Interviewer: The target is the nucleoid-associated protein IPM51_12750, from Bacteroidota.

Target sequence: MLGKMGDMYAKLKEAKKLADEIKNKLEQTLVEGEAASGDIKVQVNGNRKVLSVTIASAVQHGDKIFLEENIVKALNEALIKAEKLNEEEMKKAAGGILPGFS

Starting binder sequence: SRREVKKLISNLMKKIRQFADELDEIEDAMTDERKEKNKKNIKTLRELFNKTLDVLQEFHDDDLIPPNYTGDVVSSFRDAFVKEVEEYLEVLRN

The two are predicted to dock like this:
């Protein structure tokens, strides 16, 4: 009985270690959203942390509302990509190695 | 969903804390002879509860719960773990 419970704990701990390794990989993996024909670019990582915004000079000195709306567009595109990357990386890892709990 | 899985994990953690309280009550009701006979196993079980709670807390606090950690997977773990604990606590009571 204690041996089986110990084995279950060990499998749970191994699964958490794998999940943590994937989380660390996603931290280092970048995705990019863009708007305004590439003049506004937003980079986020696989954990949906916003890392940078780059804005071309012509857009920077142009219309304020256009700038603000296209930052939102680029950011939302980057976040959607980050969510998809997260799901794909976790699915690949789980499909390969998920300790059985039975 | 991630929210659903977090709730299942939280409920399992609550159940394990209840088992720890139950173990304390069982130990307190033992004779000194039975306490000494089971001392090592009770310590091991208590440590196992604490270690399992630590890992479950980490899963619960993680913003990235794998999509394949479905409610079915977590429920299967819960059912197997709860069954083993309940059977052992009954052995300790007798």
């Amino acid at each position: 009985m204690l041996g089986k419970m110990g084995d279950m704990y060990a499998k749970l701990k191994e699964a958490k270690k794998l999940a943590d390794e994937i989380k660390n990989k996603l931290e280092q993996t970048l995705v990019e959203g863009e708007a305004a024909s590439g003049d506004i670019k937003v980079q986020v990582n696989g954990n949906r942390k916003v890392l940078s915004v780059t804005i071309a000079s012509a857009v920077q000195h142009g219309d304020k509302i256009f700038l603000e709306e296209n930052i939102v567009k680029a950011l939302n595109e980057a976040l959607i990509k980050a969510e998809k990357l997260n799901e794909e990386e976790m699915k690949k890892a789980a499909g390969g190695i998920l300790p059985g709990f039975s | 969903s991630r929210r659903e899985v977090k709730k299942l994990i939280s409920n399992l953690m609550k159940k394990i804390r209840q088992f720890a309280d139950e173990l304390d009550e069982i130990e307190d009701a033992m004779t000194d002879e039975r306490k000494e006979k089971n001392k090592k196993n009770i310590k091991t079980l208590r440590e196992l509860f604490n270690k399992t709670l630590d890992v479950l807390q980490e899963f619960h606090d993680d913003d990235l719960i794998p999509p394949n950690y479905t409610g079915d997977v977590v429920s299967s773990f819960r059912d197997a773990f709860v069954k083993e604990v309940e059977e052992y606590l009954e052995v300790l009571r007798n």

Designer: Every structure and binding outcome here comes from computation, and none has been measured.

Interviewer: The first mutant changes the binder's R to Q at position 2, K to M at 51 and E to K at 58. R2 lies near the target's like-charged R48, K51 rests on its Y9, and E58 meets its K16, close to D20. What is the predicted effect on binding?

Designer: Negative. Q2 makes no lasting contact, M51 keeps Y9 and K58 stays against K16, while contacts with target M1, M5 and G6 thin out elsewhere. Setting lysine beside lysine may offset the repulsions removed, but no replacement is isolated. The start remains the working design.

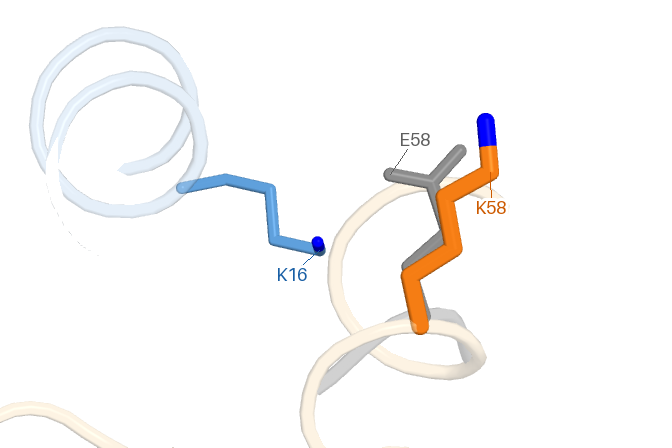
E to K at position 58 beside target K16, with the old side chain gray, the new one orange and target residues blue. Each close-up shows one of several predicted models, with close polar atoms joined by dashes; the description keeps to bonds found in a majority of the models.

Interviewer: What is expected from K to Y at position 51 alone, where the binder's second helix meets target Y9?

Designer: It is expected to diminish binding. Tyrosine reaches target L12 and K16 as well as Y9, but the pose shifts, and binder N41 and L45 lose target L2. Accommodating the ring may cost more than it gains.

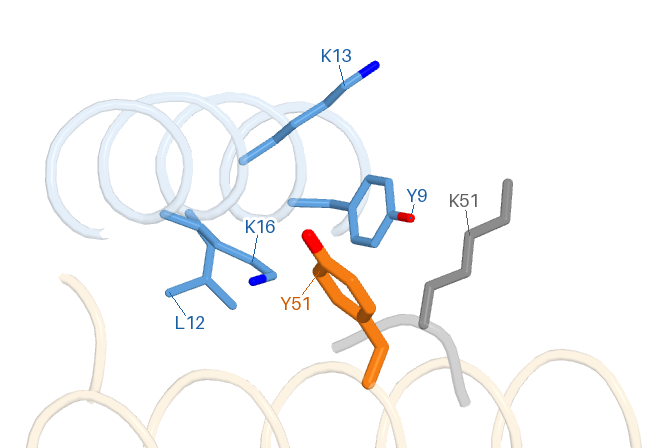
K to Y at position 51, with target Y9, L12, K13 and K16.

Interviewer: In the same helix, L48 sits against target M5, G6 and Y9. How does L to Y at position 48 affect recognition?

Designer: Predicted recognition suffers. Tyrosine has the same neighbours, but binder A80, Y88 and V91 lose contacts with target M8, M5 and M1. The larger ring may prop the surfaces apart.

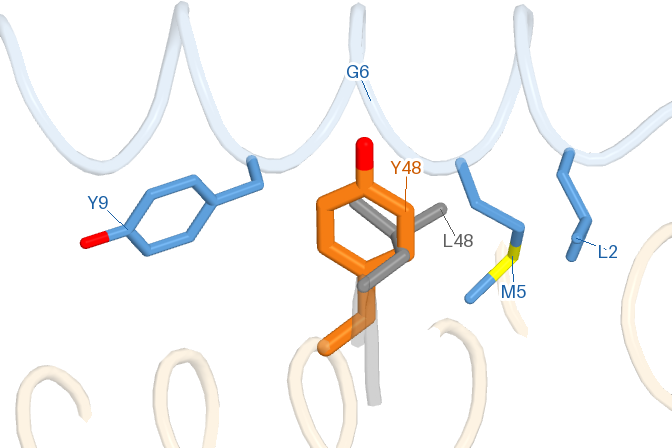
L to Y at position 48, with target L2, M5, G6 and Y9.

Interviewer: E87, in the binder's third helix, lies against target M1. Is the mutant with E to A at position 87 worse than the working design?

Designer: No, it is predicted to bind better, and it becomes the working design. Alanine only grazes M1, so the benefit probably comes from removing a charged group beside a greasy methionine.

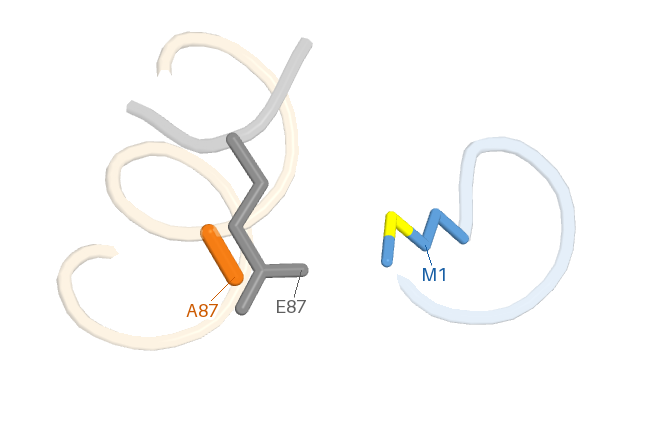
E to A at position 87, with target M1.

Interviewer: Nearby, V85 touches target M5. What is the effect of V to M at position 85?

Designer: Negative, in the prediction. Methionine still touches M5, and the contacts don't explain the loss. Compact valine may simply fit the space better.

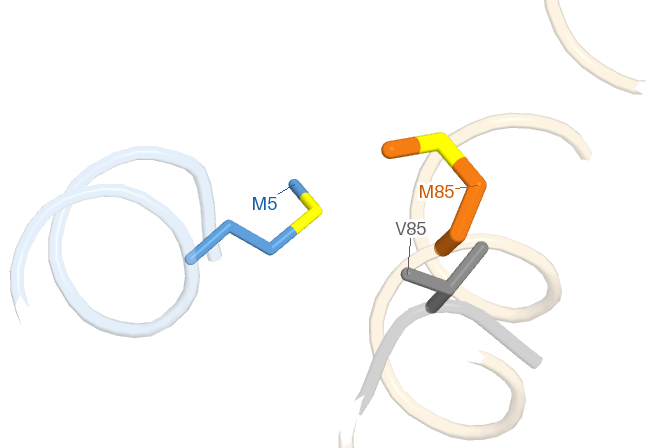
V to M at position 85, with target M5.

Interviewer: Take F to Q at position 59, I to V at 65 and E to S at 84. F59 covers target L12, A15 and K16, the loop residue I65 meets K16 and A19, and E84 lies along K4, M5 and M8. What do you expect?

Designer: Greatly diminished binding is expected, and no reliable arrangement of the complex emerges. All three replacements shrink a contacting side chain. Losing the phenylalanine's nonpolar cover is a plausible cause, though I can't separate it from the others.

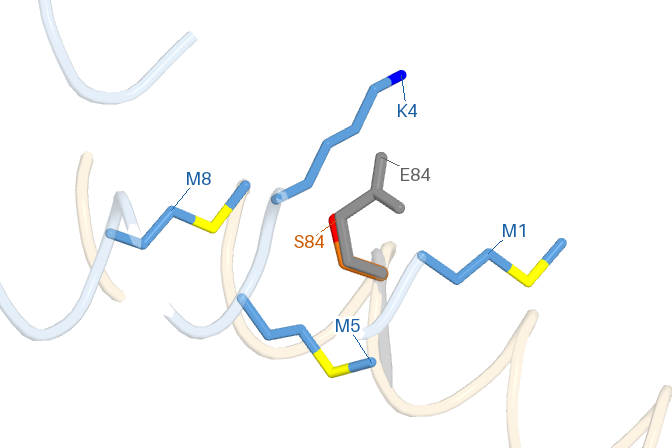
E to S at position 84, laid onto the earlier design's pose, with target M1, K4, M5 and M8.

Interviewer: Binder Y69, in the third helix, hydrogen-bonds to the backbone of target A15 and touches A19, M90 and A94. What does Y to F at position 69 do to recognition?

Designer: Modelled recognition suffers. Phenylalanine lacks the hydroxyl for that bond and lies against target L12 and F101 instead. Binder D62 also loses its salt bridge to K16. I infer that the hydroxyl helps hold the ring in place.

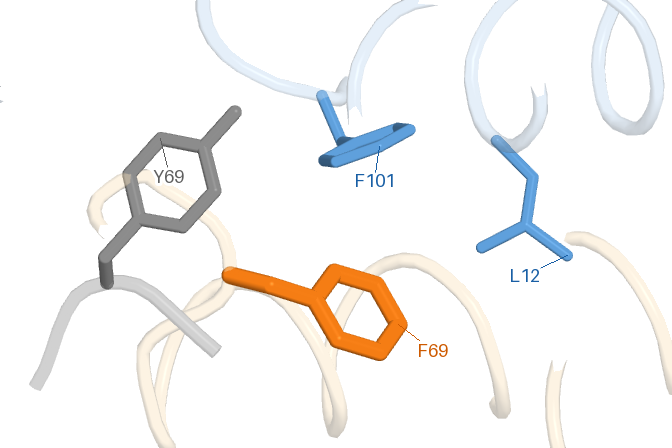
Y to F at position 69, with the old binder laid onto the new pose and target L12 and F101.

Interviewer: Now F to L at position 81, E to Y at 84 and Y to D at 88. F81 touches target M5 and M8, E84 touches those and K4, and Y88 covers M1, L2 and M5. Is this mutant worse than the working design?

Designer: Yes, it is predicted to be worse. L81 keeps its partners, but Y84, D88 and binder L45 all lose M5. Putting aspartate against a hydrophobic patch looks costly, although the blame may be shared.

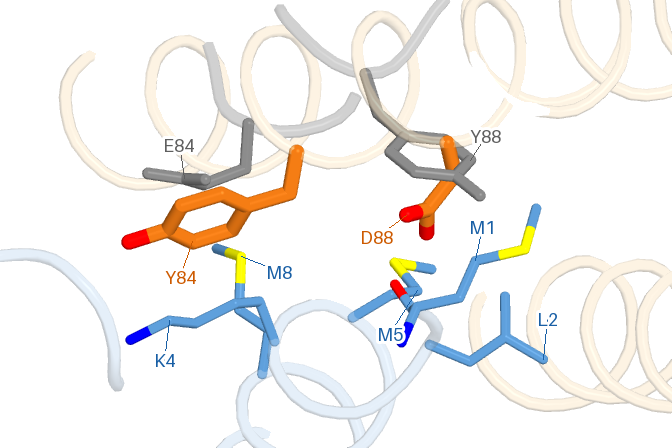
E to Y at position 84 and Y to D at 88, with target M1, L2, K4, M5 and M8.

Interviewer: Consider E to Q at position 58, L to Q at 64 and Y to W at 69. E58 brushes target K16, L64 leans on K23, and Y69 bonds to the A15 backbone. What is the predicted effect?

Designer: Negative. Q58 gains a hydrogen bond to K16, but Q64 only skims A19, N86 and M90. W69 touches L12 and A15 without the backbone bond, and binder D62 again loses its bridge to K16. That echoes the phenylalanine mutant, suggesting that tyrosine matters here.

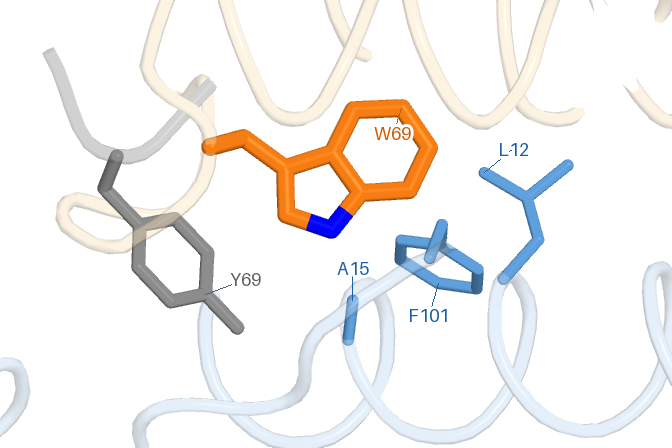
Y to W at position 69, with the old binder laid onto the new pose and target L12, A15 and F101.

Interviewer: What is expected from N to G at position 41, E to H at 58 and E to P at 84? N41 touches target L2, E58 brushes K16, and E84 meets K4, M5 and M8.

Designer: Binding is expected to fall sharply, with no dependable placement on the target. Glycine and proline both tend to destabilise helices, so the binder's second and third helices may be weakened.

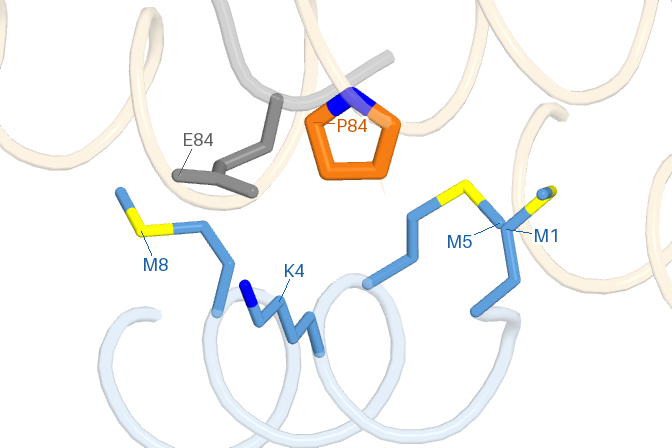
E to P at position 84, with target M1, K4, M5 and M8.

Interviewer: The working design's A87 grazes target M1. How does A to S at position 87 affect recognition?

Designer: Predicted recognition probably suffers, so alanine stays. Serine makes the same faint contact, which explains little. A preference for nonpolar, helix-friendly residues would fit both this and the result of replacing glutamate.

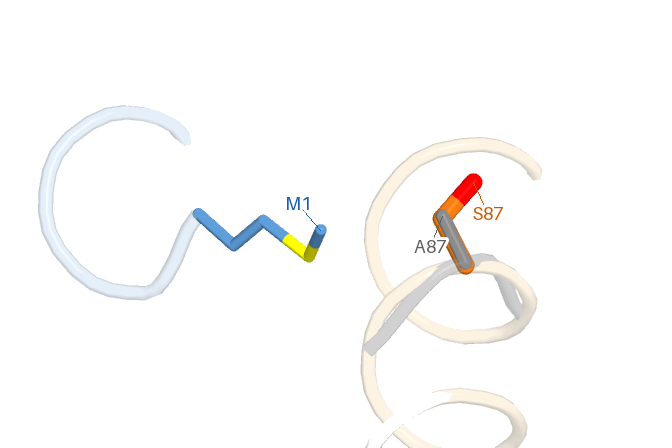
A to S at position 87, with the old binder laid onto the new pose and target M1.

Interviewer: Next come L to D at position 64, F to Y at 77 and E to Y at 84. L64 touches target K23, F77 meets M8, L12 and F101, and E84 meets K4, M5 and M8. Is this worse than the working design?

Designer: No, it is predicted to be about equivalent, and it isn't carried forward. Each new side chain keeps those partners, though binder L48 loses G6 and V91 loses M1. These positions seem to tolerate the replacements, unless gains and losses cancel.

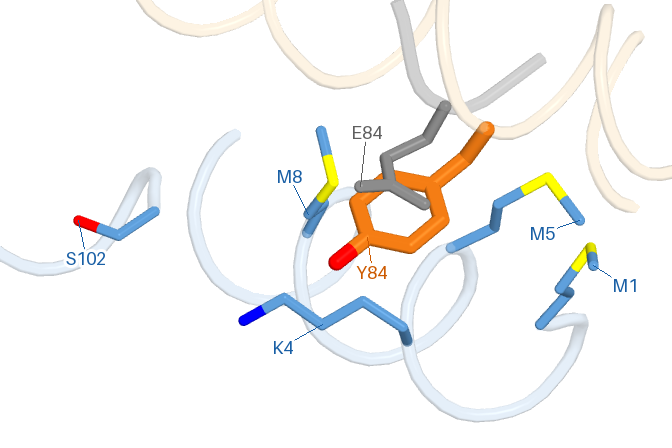
E to Y at position 84, with target M1, K4, M5, M8 and S102.

Interviewer: What is the effect of T to N at position 44, E to R at 58 and N to S at 68? T44 rests on target L2, E58 brushes K16, and N68 has no regular partner.

Designer: Negative, as modelled. N44 hardly reaches L2, binder N41 loses it, and S68 stays unengaged. R58 lies against K16, bringing positive charges together. Either that or the looser hold on L2 could be responsible.

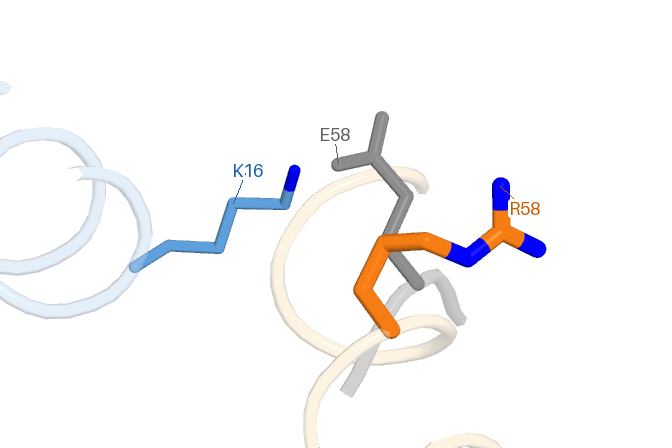
E to R at position 58, with target K16.

Interviewer: In the second helix, take L to Q at position 45, L to N at 56 and F to H at 59. L45 touches target L2 and M5, L56 touches L12, and F59 covers L12, A15 and K16. What is the expectation?

Designer: Binding is expected to diminish greatly, and the complex has no trustworthy pose. Three hydrophobic side chains turn polar together, which probably spoils the face that buries the target's nonpolar residues.

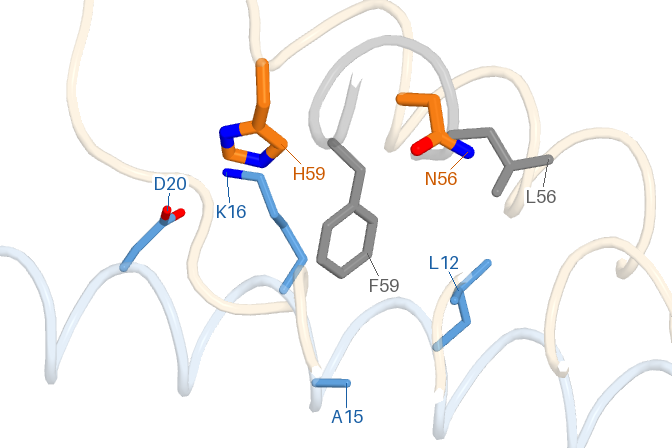
F to H at position 59 and L to N at 56, laid onto the earlier design's pose, with target L12, A15, K16 and D20.

Interviewer: How does recognition respond to L to Y at position 56, P to S at 66 and S to T at 76? L56 touches target L12, the loop's P66 meets N86 and M90, and S76 skims L98 and F101.

Designer: Predicted recognition improves, and all three enter the working design. Y56 keeps L12, S66 keeps M90, and T76 sits more firmly against F101. Binder L64 gains target N47 and a backbone hydrogen bond to N86, and I65 gains M90, though F59 loses L12 and A15. Removing proline may let the loop settle, and threonine adds a methyl group, but neither is tested alone.

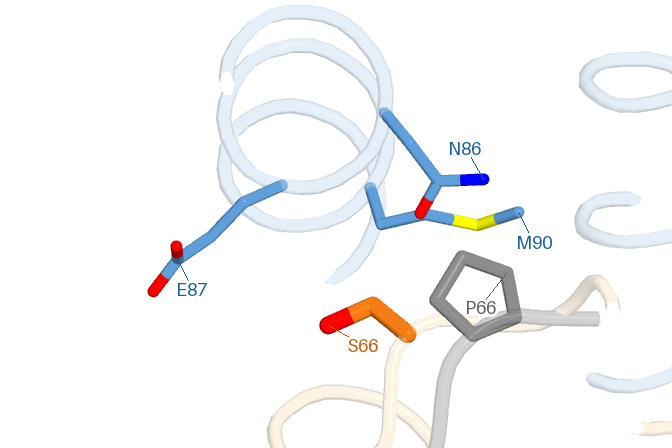
P to S at position 66, with target N86, E87 and M90.

Interviewer: Now D to W at position 63, L to Q at 64 and A to L at 80. D63 grazes target R48, L64 touches K23 and N47 and bonds to N86, and A80 meets M8. Is this worse than the working design?

Designer: No, the prediction is about the same, so the working design stands. W63 remains marginal, and Q64 keeps leucine's contacts, including the bond, which needs only its backbone. L80 adds target F101, while binder V73 loses L98, perhaps an even trade.

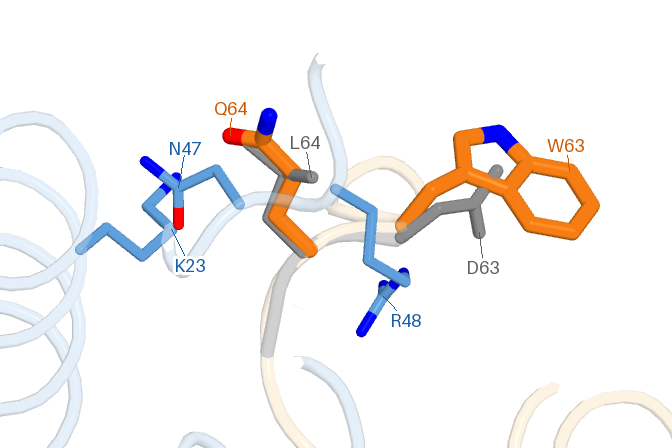
L to Q at position 64 and D to W at 63, with target K23, N47 and R48.

Interviewer: Consider V to K at position 55, Y to M at 69 and D to Y at 72. V55 touches target Y9, L12 and K16, Y69 bonds to A15 amid A19, M90, A93 and A94, and D72 meets L98. What is the predicted effect?

Designer: Strongly negative. K55 leaves Y9 and lies by L12 and the like-charged K13 and K16. M69 retains only A19 and M90, and Y72 scarcely reaches L98. Charge repulsion and the missing hydrogen bond probably both contribute.

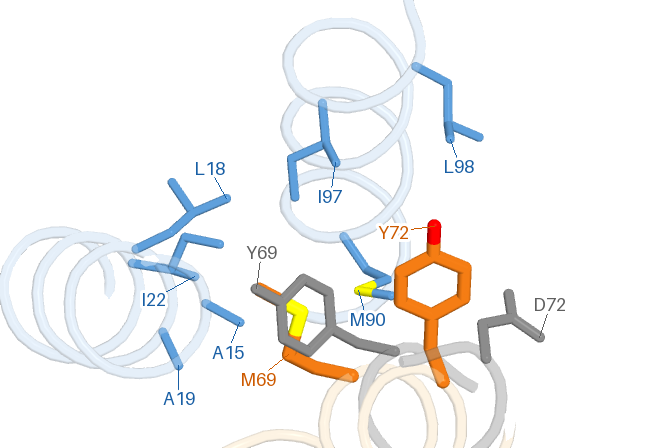
Y to M at position 69 and D to Y at 72, with target A15, L18, A19, I22, M90, I97 and L98.

Interviewer: What is expected from H to K at position 60, A to F at 80 and A to I at 87? H60 has no consistent partner, A80 touches target M8, and A87 touches M1.

Designer: They are expected to enhance binding, and all are kept. F80 spans M8, F101 and S102, I87 rests against M1, and K60 stays unengaged. Binder V55, Y56 and V73 lose K16, L12 and L98 respectively. The larger hydrophobic side chains may more than compensate, though none earns individual credit.

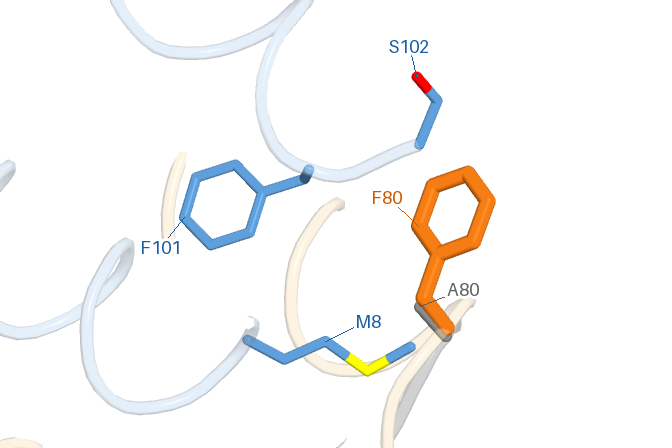
A to F at position 80, with target M8, F101 and S102.

Interviewer: Which design comes out best overall?

Designer: That one, with a confidently modelled interface and far better predicted binding than the start. It carries Y56, K60, S66, T76, F80 and I87.

Final sequence: SRREVKKLISNLMKKIRQFADELDEIEDAMTDERKEKNKKNIKTLRELFNKTLDVYQEFKDDDLISPNYTGDVVSTFRDFFVKEVEIYLEVLRN

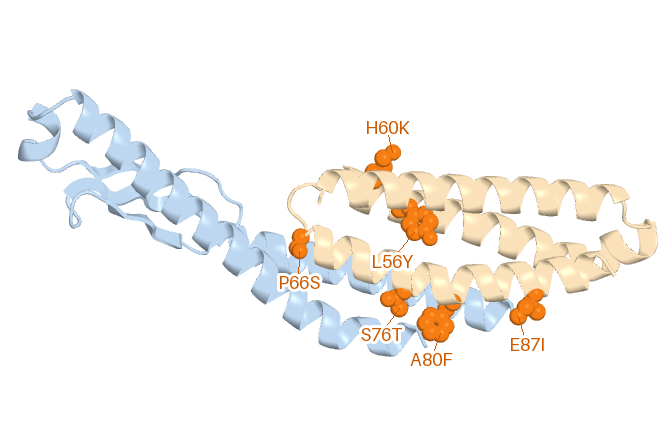
The final complex, with the target pale blue, the binder pale orange and side chains that differ from the start as orange spheres.

Interviewer: What does this target want from a binder?

Designer: The predictions favor a broad hydrophobic face. Binder L45, L48, V55 and F59 follow the target from L2 to A15, while F77, F81, V85 and Y88 cover M1, M5, M8 and L12 between them. They favor a nonpolar residue at 87 and, as parts of successful combinations, T76 and F80 against target F101.

They also favor tyrosine at binder position 69 for its bond to the A15 backbone, and a loop in which D62 pairs with target K16 and K23 while the backbones of 64 and 66 bond to N86. The side chain at 64 seems more forgiving.

They disfavor tyrosine at 48 or 51 and methionine at 85. On the weaker evidence of combined replacements, they also disfavor polar residues in the hydrophobic face, positive charges at 55 or 58 near target K16, and glycine or proline within the contacting helices.